# Fitting a nanobody to a mixed-charge site on a DUF3859 protein

The site on this Jannaschia DUF3859 domain-containing protein mixes hydrophobic side chains with both positive and negative charges, across strands and neighboring loops. A binder has to cover the nonpolar surface while finding partners for the polar groups it shields from water. The binder here is a nanobody (VHH). All structures and effects on binding are computed from a model's assessment of the interface, and none is measured.

Target sequence: MRHRLILATLLACAASLPAQAKVRLVEAGIVCPNDRESAGYRDAPDTEAGRIDLIAEQIEFDLYDRTVPAMEHLSFGFRVQLKADQPETEVTIVVEHPPFGERQVALEQWTQTLVGGESSLNLFTFDYPYEMVPGRWTFSIEIAGQRQVEVPFVVGDRFANANVDQTCLGNLSS

Starting nanobody: QVQLVESGGGLVQVGGSLRLSCVVSGSIFSIDYVGWYRQAPGKRREMVADITSAGDEWYAGSVKGRFTISRDNAKKTSYLQMNNVKPEDTGVYYCRLLDDGLYWGQGTQVTVSS

A model of the two together, with the target as the first chain:
């Protein structure tokens, strides 16, 4: 009796060329503490708080430093833009930080849908003392698991950045 | 201390070409995002072109196909090749570096004459 060998054709994956980025970094930095009211909330189960604040896109950065003091109600993050020739695209914003909270969360993420050419402001605000953990924080944005932009920050103690104190506490003209 | 020095601005005839250069100096070891912005009289500063550390190029729609951005990482220099210039390209052109902060050059005037 002849033995039939089944020849499995190895499907060679073509070596992928580096994909051109579909999202650019517009700016990154710090927004001074303020009394702005939340525009609402959206469910974000992949965050320690379980939700994210809806914020106005017209908020401008007060500083472009990436050394962030542990100051209550201070915000930091990035503004990104989807390339104009892209279709409507779901993006994932990812914030990596030292573990915090009872569950020791170190990676928080949420999604957003952008149209081509649309920009998106993404901030983390220190609302609670447990969030103000010193160390390396990273904002990134992904499309279908592929990283487009990555921005590192360093969170330090309350006095880690004298420029923040000068701008946020001494800014009488803003 | 980071400094950005633009050069190559000046007067150019409609349909002509001009090449701008931006030399970055300071303690920064790498350049992540370098770009060119412009401000026409009475208008806000707008993005013209941007190039990432990976070499991805971005253009304003009004200049796509006419302008080319490039970078030379060894020289810490960005170039903007402006071809087929139009009167609406007139303005002050600013080099912008986005790295561990946001840095601007002092600007170079480009004037397109008919």
């Amino acid at each position: 009796m002849r033995h039939r060998l089944i020849l499995a054709t190895l499907l060679a994956c073509a070596a992928s060329l580096p994909a051109q980025a579909k999202v650019r970094l517009v700016e990154a930095g710090i927004v001074c503490p303020n009394d702005r009211e939340s525009a609402g909330y959206r469910d974000a189960p992949d965050t320690e708080a379980g939700r994210i604040d809806l914020i106005a896109e017209q908020i401008e950065f007060d500083l472009y430093d990436r050394t962030v003091p542990a100051m209550e109600h201070l915000s930091f993050g990035f503004r990104v833009q989807l390339k104009a020739d892209q279709p409507e695209t779901e993006v994932t914003i990812v914030v990596e930080h030292p573990p915090f909270g009872e569950r020791q969360v170190a990676l928080e993420q949420w999604t957003q849908t952008l149209v081509g050419g649309e920009s998106s402001l993404n901030l983390f605000t220190f609302d609670y003392p447990y969030e103000m953990v010193p160390g390396r924080w990273t904002f990134s944005i992904e499309i279908a698991g592929q990283r487009q932009v990555e921005v590192p920050f360093v969170v330090g103690d309350r006095f880690a950045n004298a420029n923040v104190d000068q701008t946020c506490l001494g800014n009488l003209s803003s | 201390q980071v400094q950005l020095v633009e050069s190559g601005g000046g007067l150019v005839q409609v349909g002509g070409s001009l090449r701008l250069s931006c030399v970055v100096s300071g303690s920064i070891f790498s350049i992540d995002y370098v770009g060119w912005y412009r401000q026409a009289p009475g208008k806000r500063r707008e993005m013209v072109a941007d190039i990432t550390s990976a070499g991805d190029e971005w253009y304003a729609g009004s200049v796509k196909g006419r302008f080319t951005i490039s970078r030379d990482n060894a020289k810490k220099t960005s170039y903007l090749q402006m071809n087929n210039v139009k009167p609406e390209d007139t303005g002050v052109y600013y080099c912008r570096l986005l790295d561990d902060g946001l840095y601007w050059g002092q600007g170079t005037q480009v004037t397109v004459s008919s």

Numbering runs sequentially along each chain, without an antibody scheme, and residues belong to the binder unless marked as the target's. Each mutant is built from and compared with the incumbent, the best design so far.

## Y33S + R96K + G101D

Tyr33 in CDR1 rests on target Leu25. In CDR3, Arg96 hydrogen-bonds to the backbone of target Val26, close to the like charge of target Arg24, and Gly101 grazes target Tyr64. Given these substitutions, the model expects greatly diminished binding. It finds no reliable pose, so the contacts cannot single out a cause.

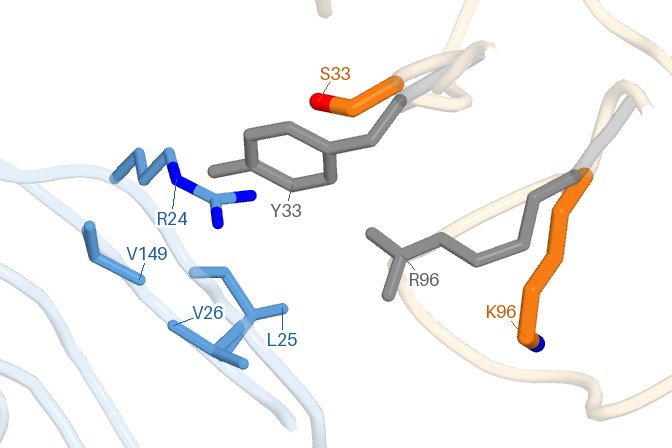
Y33S and R96K are overlaid on the incumbent's pose near target Arg24, Leu25 and Val26, with old side chains gray, new ones orange and target residues blue. Each close-up shows one of several predicted models, with close polar atoms joined by dashes; the text counts only contacts that most of the models share.

## D56S + L102K

Asp56 in CDR2 brushes target Gln20 and Ala21, while Leu102 in CDR3 lies against target Tyr64. In predicted binding, the advantage goes heavily to the incumbent. The mutant has no settled pose, perhaps because lysine brings a charge to a largely nonpolar contact.

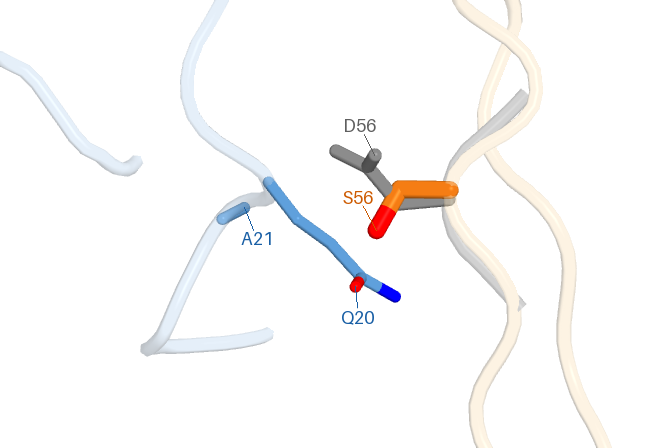
D56S is overlaid on the incumbent's pose beside target Gln20 and Ala21.

## Y33F + G101D

Tyr33, on target Leu25, loses its hydroxyl, and Gly101, beside target Tyr64, becomes acidic. This mutant likely ranks far below the incumbent. With no dependable pose, the two effects cannot be separated.

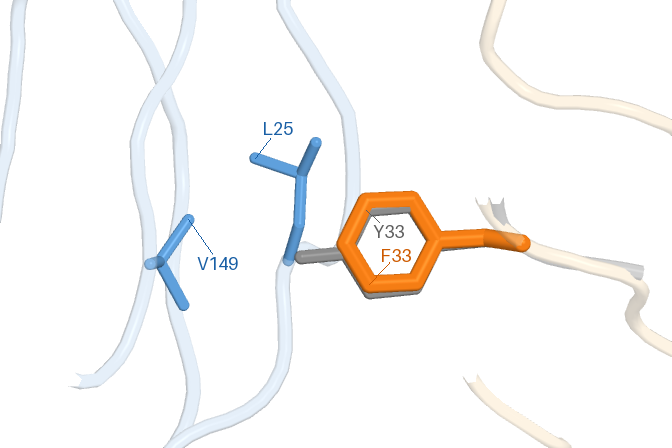
Y33F is overlaid on the incumbent's pose near target Leu25 and Val149.

## R96I + L98V + D100N

Within CDR3, Arg96 bonds to the backbone of target Val26, Leu98 covers target Leu25, and Asp100 skims target Tyr64 and Arg66. The model expects sharply diminished binding and cannot place the mutant reliably. Any relief of repulsion from target Arg24 may be outweighed by losing a hydrogen bond and hydrophobic reach.

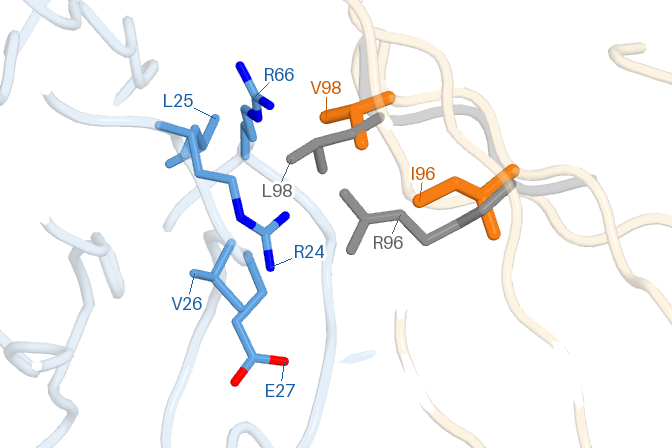
L98V and R96I are overlaid on the incumbent's pose along target Arg24 through Glu27.

## D56E + L98V + G101H

Asp56 lengthens near target Gln20 and Ala21, Leu98 shortens over target Leu25, and Gly101 gains a ring beside target Tyr64. The prediction strongly favors the incumbent. No clear pose emerges, and valine's shorter reach is again one possible cause.

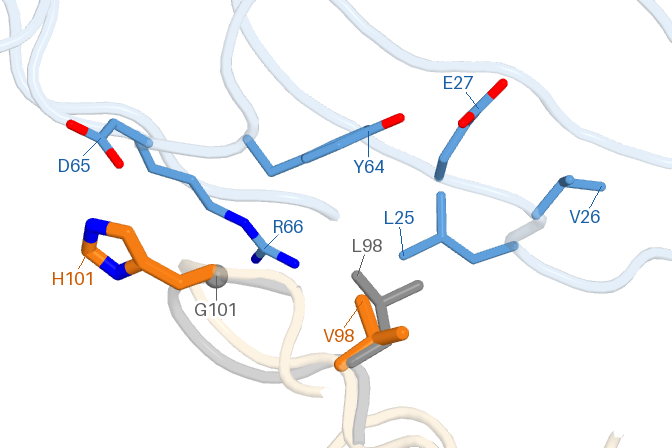
L98V and G101H are overlaid on the incumbent's pose near target Leu25 and Tyr64.

## A54D + W58F

In CDR2, Ala54 has no lasting target contact, while Trp58 lies against target Ala21, Val23, Arg24 and Lys83. This mutant likely ranks above the incumbent as a binder, and both substitutions carry forward.

Phe58 keeps the same partners, and Asp54 finds no steady one. A smaller ring may fit better among the nonpolar groups and long side-chain stems, or the added acid may complement the site's basic residues from a distance. The contacts do not settle which.

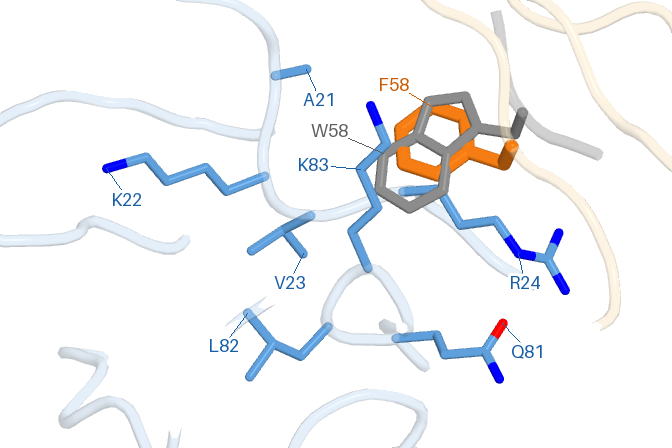
W58F is shown with target Ala21, Val23, Arg24 and Lys83.

## F29S + D32E

Neither Phe29 nor Asp32 in CDR1 touches the target consistently. Given the pair of substitutions, the model expects improved binding, and this mutant becomes the incumbent.

Glu32 forms a salt bridge with target Arg66, plausibly because its extra methylene brings the carboxylate within reach. Ser29 makes no steady contact, though an indirect contribution remains possible.

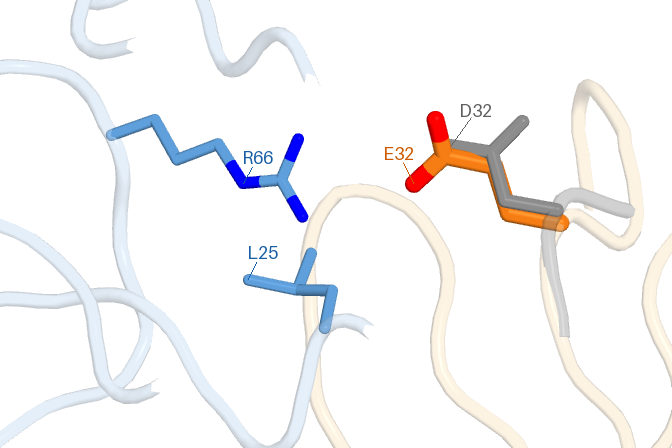
D32E is shown with target Leu25 and Arg66.

## F58L + L98F + L102E

Phe58 occupies the patch around target Val23 and Lys83, Leu98 meets target Leu25, and Leu102 meets target Tyr64. The incumbent holds a large predicted advantage. The mutant lacks a credible pose, possibly because these packing positions change shape or charge all at once.

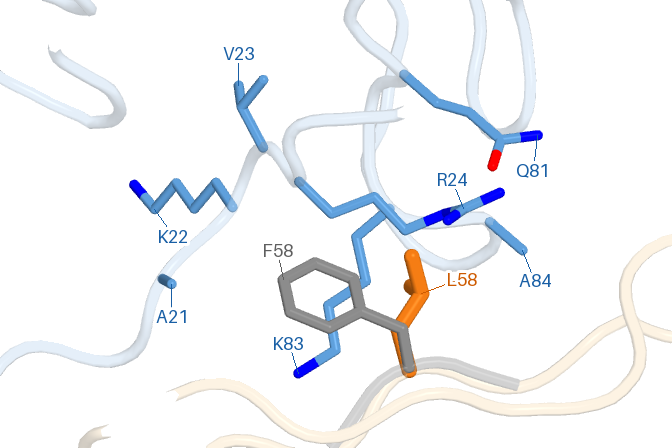
F58L is overlaid on the incumbent's pose near target Val23, Arg24 and Lys83.

## D50N + L98F + D100P

Asp50 in CDR2 forms a salt bridge with target Arg24, Leu98 sits on target Leu25, and Asp100 lightly touches target Tyr64 and Arg66. The mutant likely ranks far below the incumbent, and its placement is unresolved. Asparagine cannot keep the ion pair, though the bulkier ring or rigid proline could also be responsible.

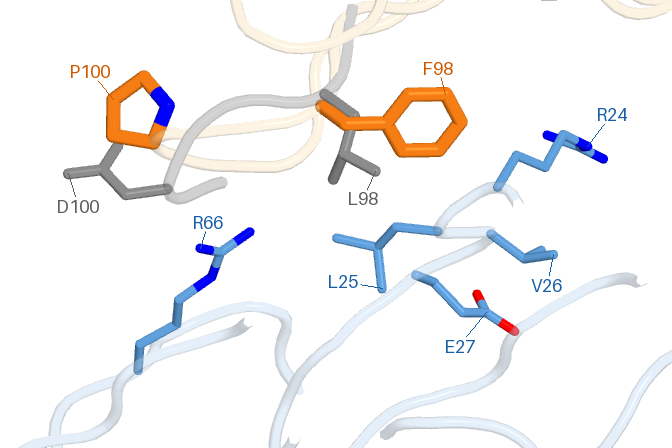
L98F and D100P are overlaid on the incumbent's pose near target Leu25 and Arg66.

## V34L + T52N + D99N

Val34 in CDR1 and Thr52 in CDR2 have no steady target partners, while Asp99 in CDR3 hydrogen-bonds through its backbone to target Arg66. The model expects improved binding, and all three substitutions pass into the incumbent.

Asn99 keeps the backbone bond. Its neighbors gain packing, Leu98 against target Glu27 and Asp100 against target Arg66. Removing a charge may let CDR3 settle closer to that glutamate, or the other substitutions may adjust the loops indirectly.

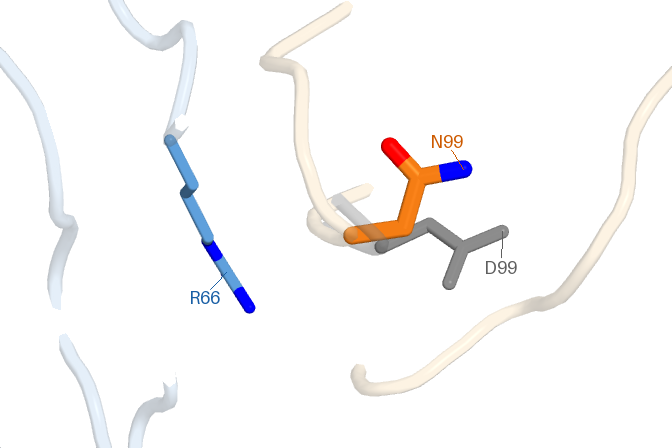
D99N is shown with target Arg66.

## Y59M + R96F

Tyr59 in CDR2 just reaches target Ala84, and Arg96 bonds to the backbone of target Val26. The computed comparison goes decisively to the incumbent. No trustworthy pose results, which may reflect phenylalanine's inability to donate that hydrogen bond.

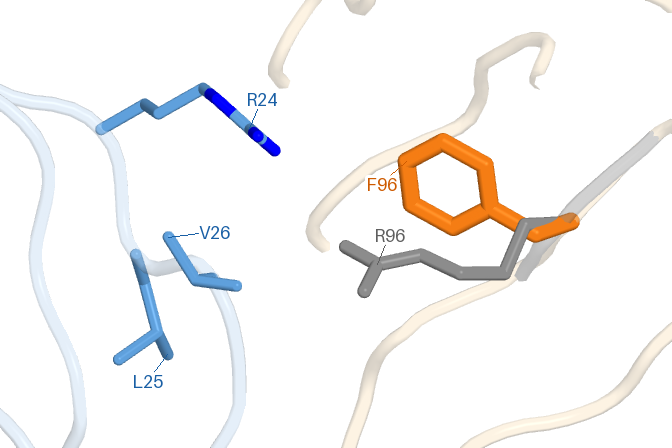
R96F is overlaid on the incumbent's pose near target Arg24, Leu25 and Val26.

## Y33I + D56S

In the current incumbent, Tyr33 presses on target Arg24 and Leu25 and hydrogen-bonds to the latter's backbone. Asp56 lies against target Ala21 and bonds to its backbone. With both replaced, the binder likely ranks far below the incumbent.

Ile33 retains only target Leu25, and Ser56 merely brushes target Ala19, Gln20 and Ala21. Losing the bonds to the target backbone is a plausible cause.

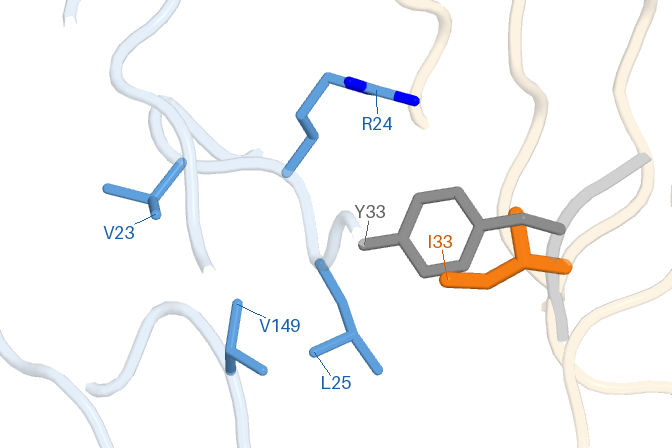
Y33I is shown with target Arg24 and Leu25.

## Y33F + G101W

Tyr33 gives up the hydroxyl facing the backbone of target Leu25, and Gly101, grazing target Tyr64, gains a large ring. The model expects much weaker binding.

Phe33 still packs against target Arg24 and Leu25 but lacks the hydrogen bond, while Trp101 lies on target Tyr64 and Asp65. The added packing may fail to repay the lost bond, or tryptophan may strain the loop.

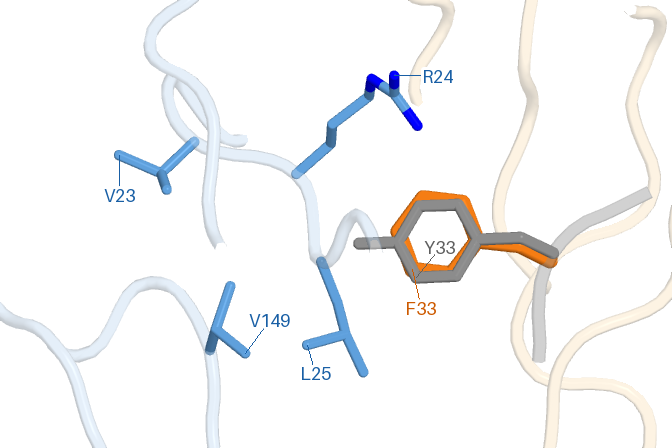
Y33F is shown with target Arg24 and Leu25.

## Y59W + G101P

Tyr59 and Gly101 make only glancing contact, with target Ala84 and Tyr64 respectively. The predicted advantage goes to the incumbent.

Trp59 remains peripheral, while Pro101 packs against target Tyr64. Asp56 gains contact with target Gln20, and Asp100 bonds to the backbone of target Arg66. These gains do not explain the decline, though losing glycine's flexibility might.

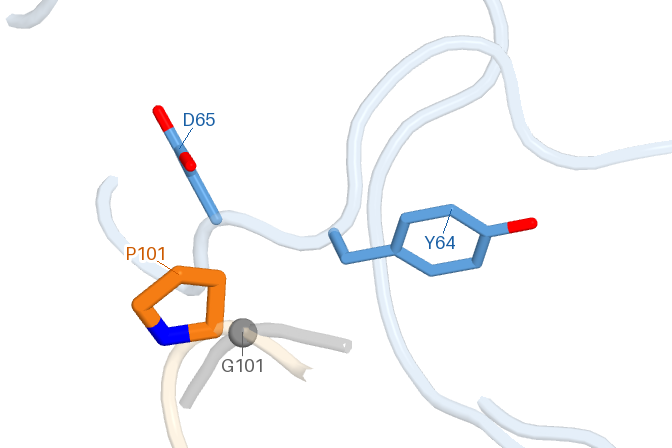
G101P is shown with target Tyr64 and Asp65.

## D50E + F58L + Y59W

Asp50 pairs with target Arg24, Phe58 rests on target Val23, Arg24 and Lys83, and Tyr59 skims target Ala84. The mutant likely ranks far below the incumbent and has no well-defined pose. Glutamate preserves the charge, so its length or the missing ring at 58 may be the difficulty.

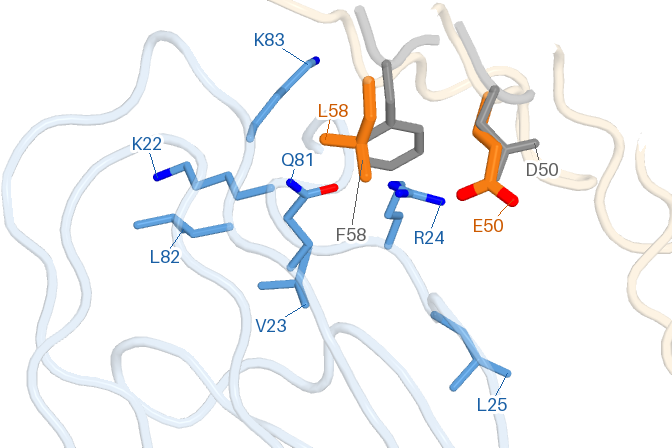
F58L and D50E are overlaid on the incumbent's pose near target Val23, Arg24 and Lys83.

## E32D + R96G

Glu32 pairs with target Arg66, and Arg96 bonds to the backbone of target Val26. Given both shortenings, the model expects greatly diminished binding. It offers no firm pose, perhaps because neither polar link can be maintained.

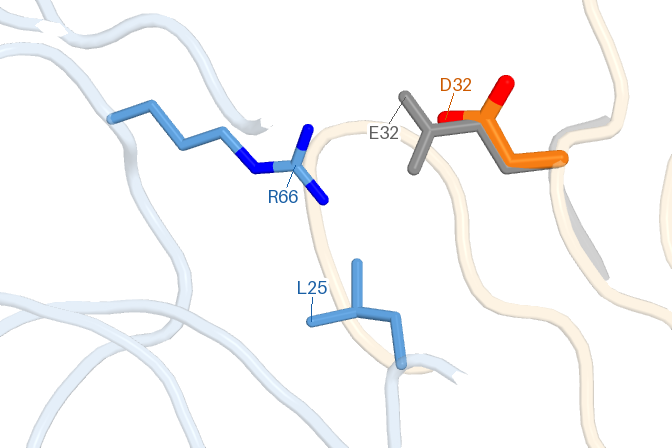
E32D is overlaid on the incumbent's pose near target Leu25 and Arg66.

## G101L + L102R

Gly101 brushes target Tyr64, and Leu102 packs against it. Predicted binding favors the incumbent by a wide margin, and the mutant's placement is uncertain. As with lysine and glutamate, a charge at 102 may suit this aromatic surface poorly, although Leu101 could share the blame.

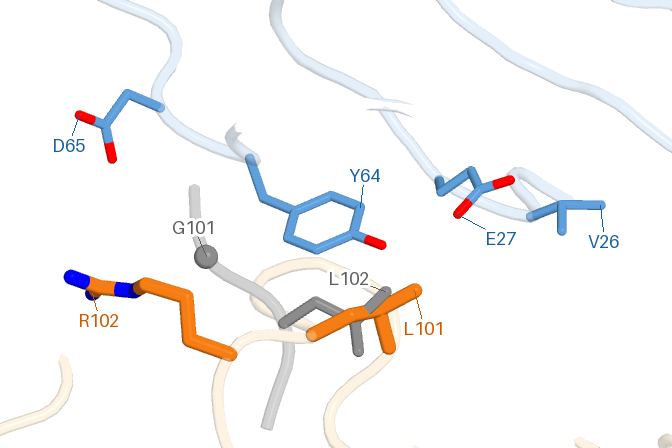
G101L and L102R are overlaid on the incumbent's pose near target Tyr64 and Asp65.

## Y33A + D100N + L102A

Tyr33 engages target Arg24 and Leu25, Asp100 lies against target Arg66, and Leu102 covers target Tyr64. This mutant likely ranks below the incumbent.

Neither alanine keeps a steady contact, Leu98 loses target Glu27, and Asn99 loses its backbone bond to target Arg66. Asn100 keeps its packing and adds a hydrogen bond to that arginine, while Asp56 picks up target Gln20. These gains may explain why the decline is milder than for other Tyr33 mutants.

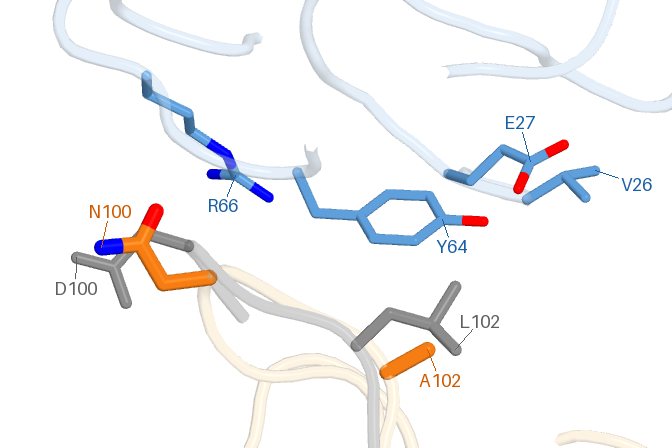
D100N and L102A are shown with target Glu27, Tyr64 and Arg66.

## The resulting design

The best design carries F29S + D32E + V34L + T52N + A54D + W58F + D99N. It is predicted to bind far better than the starting nanobody, with a confidently modelled interface.

Final sequence: QVQLVESGGGLVQVGGSLRLSCVVSGSISSIEYLGWYRQAPGKRREMVADINSDGDEFYAGSVKGRFTISRDNAKKTSYLQMNNVKPEDTGVYYCRLLNDGLYWGQGTQVTVSS

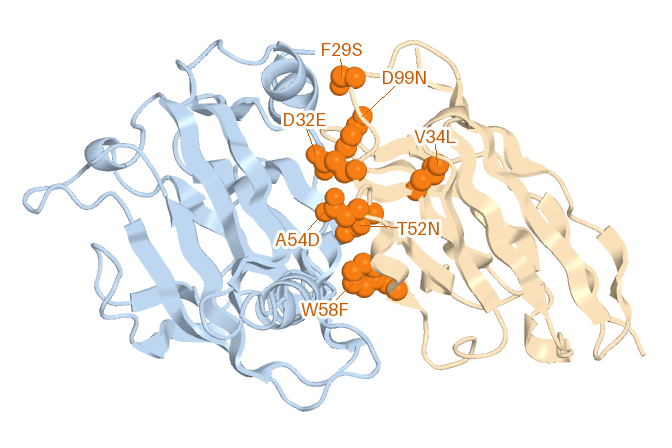
The whole final complex shows the target in pale blue and the binder in pale orange, with side chains that differ from the start as orange spheres.

## What this target wants from a binder

Every mutant combines substitutions, so preferences at single positions are inferences.

The predictions favor acids that reach the target's arginines: Asp50 for target Arg24 and Glu32 for target Arg66, which also meets Asp100 and the backbone of Asn99. In the framework, Tyr37 hydrogen-bonds to target Arg24, Met47 packs against it, and Lys64 pairs with target Asp85.

They also favor hydrogen bonds to the target backbone, from Tyr33 to target Leu25, Asp56 to target Ala21 and Arg96 to target Val26. For packing, they prefer an aromatic ring at 58, phenylalanine in the best design, and leucines at 98 and 102 against target Leu25 and Tyr64.

The predictions disfavor mutants that resize Leu98, put a charge at 102, or replace Tyr33, Asp50 or Gly101. The same holds for replacing Arg96, despite the like charge beside it. Extra contacts at the edge, as with tryptophan or proline at 101, are no assurance of better predicted binding.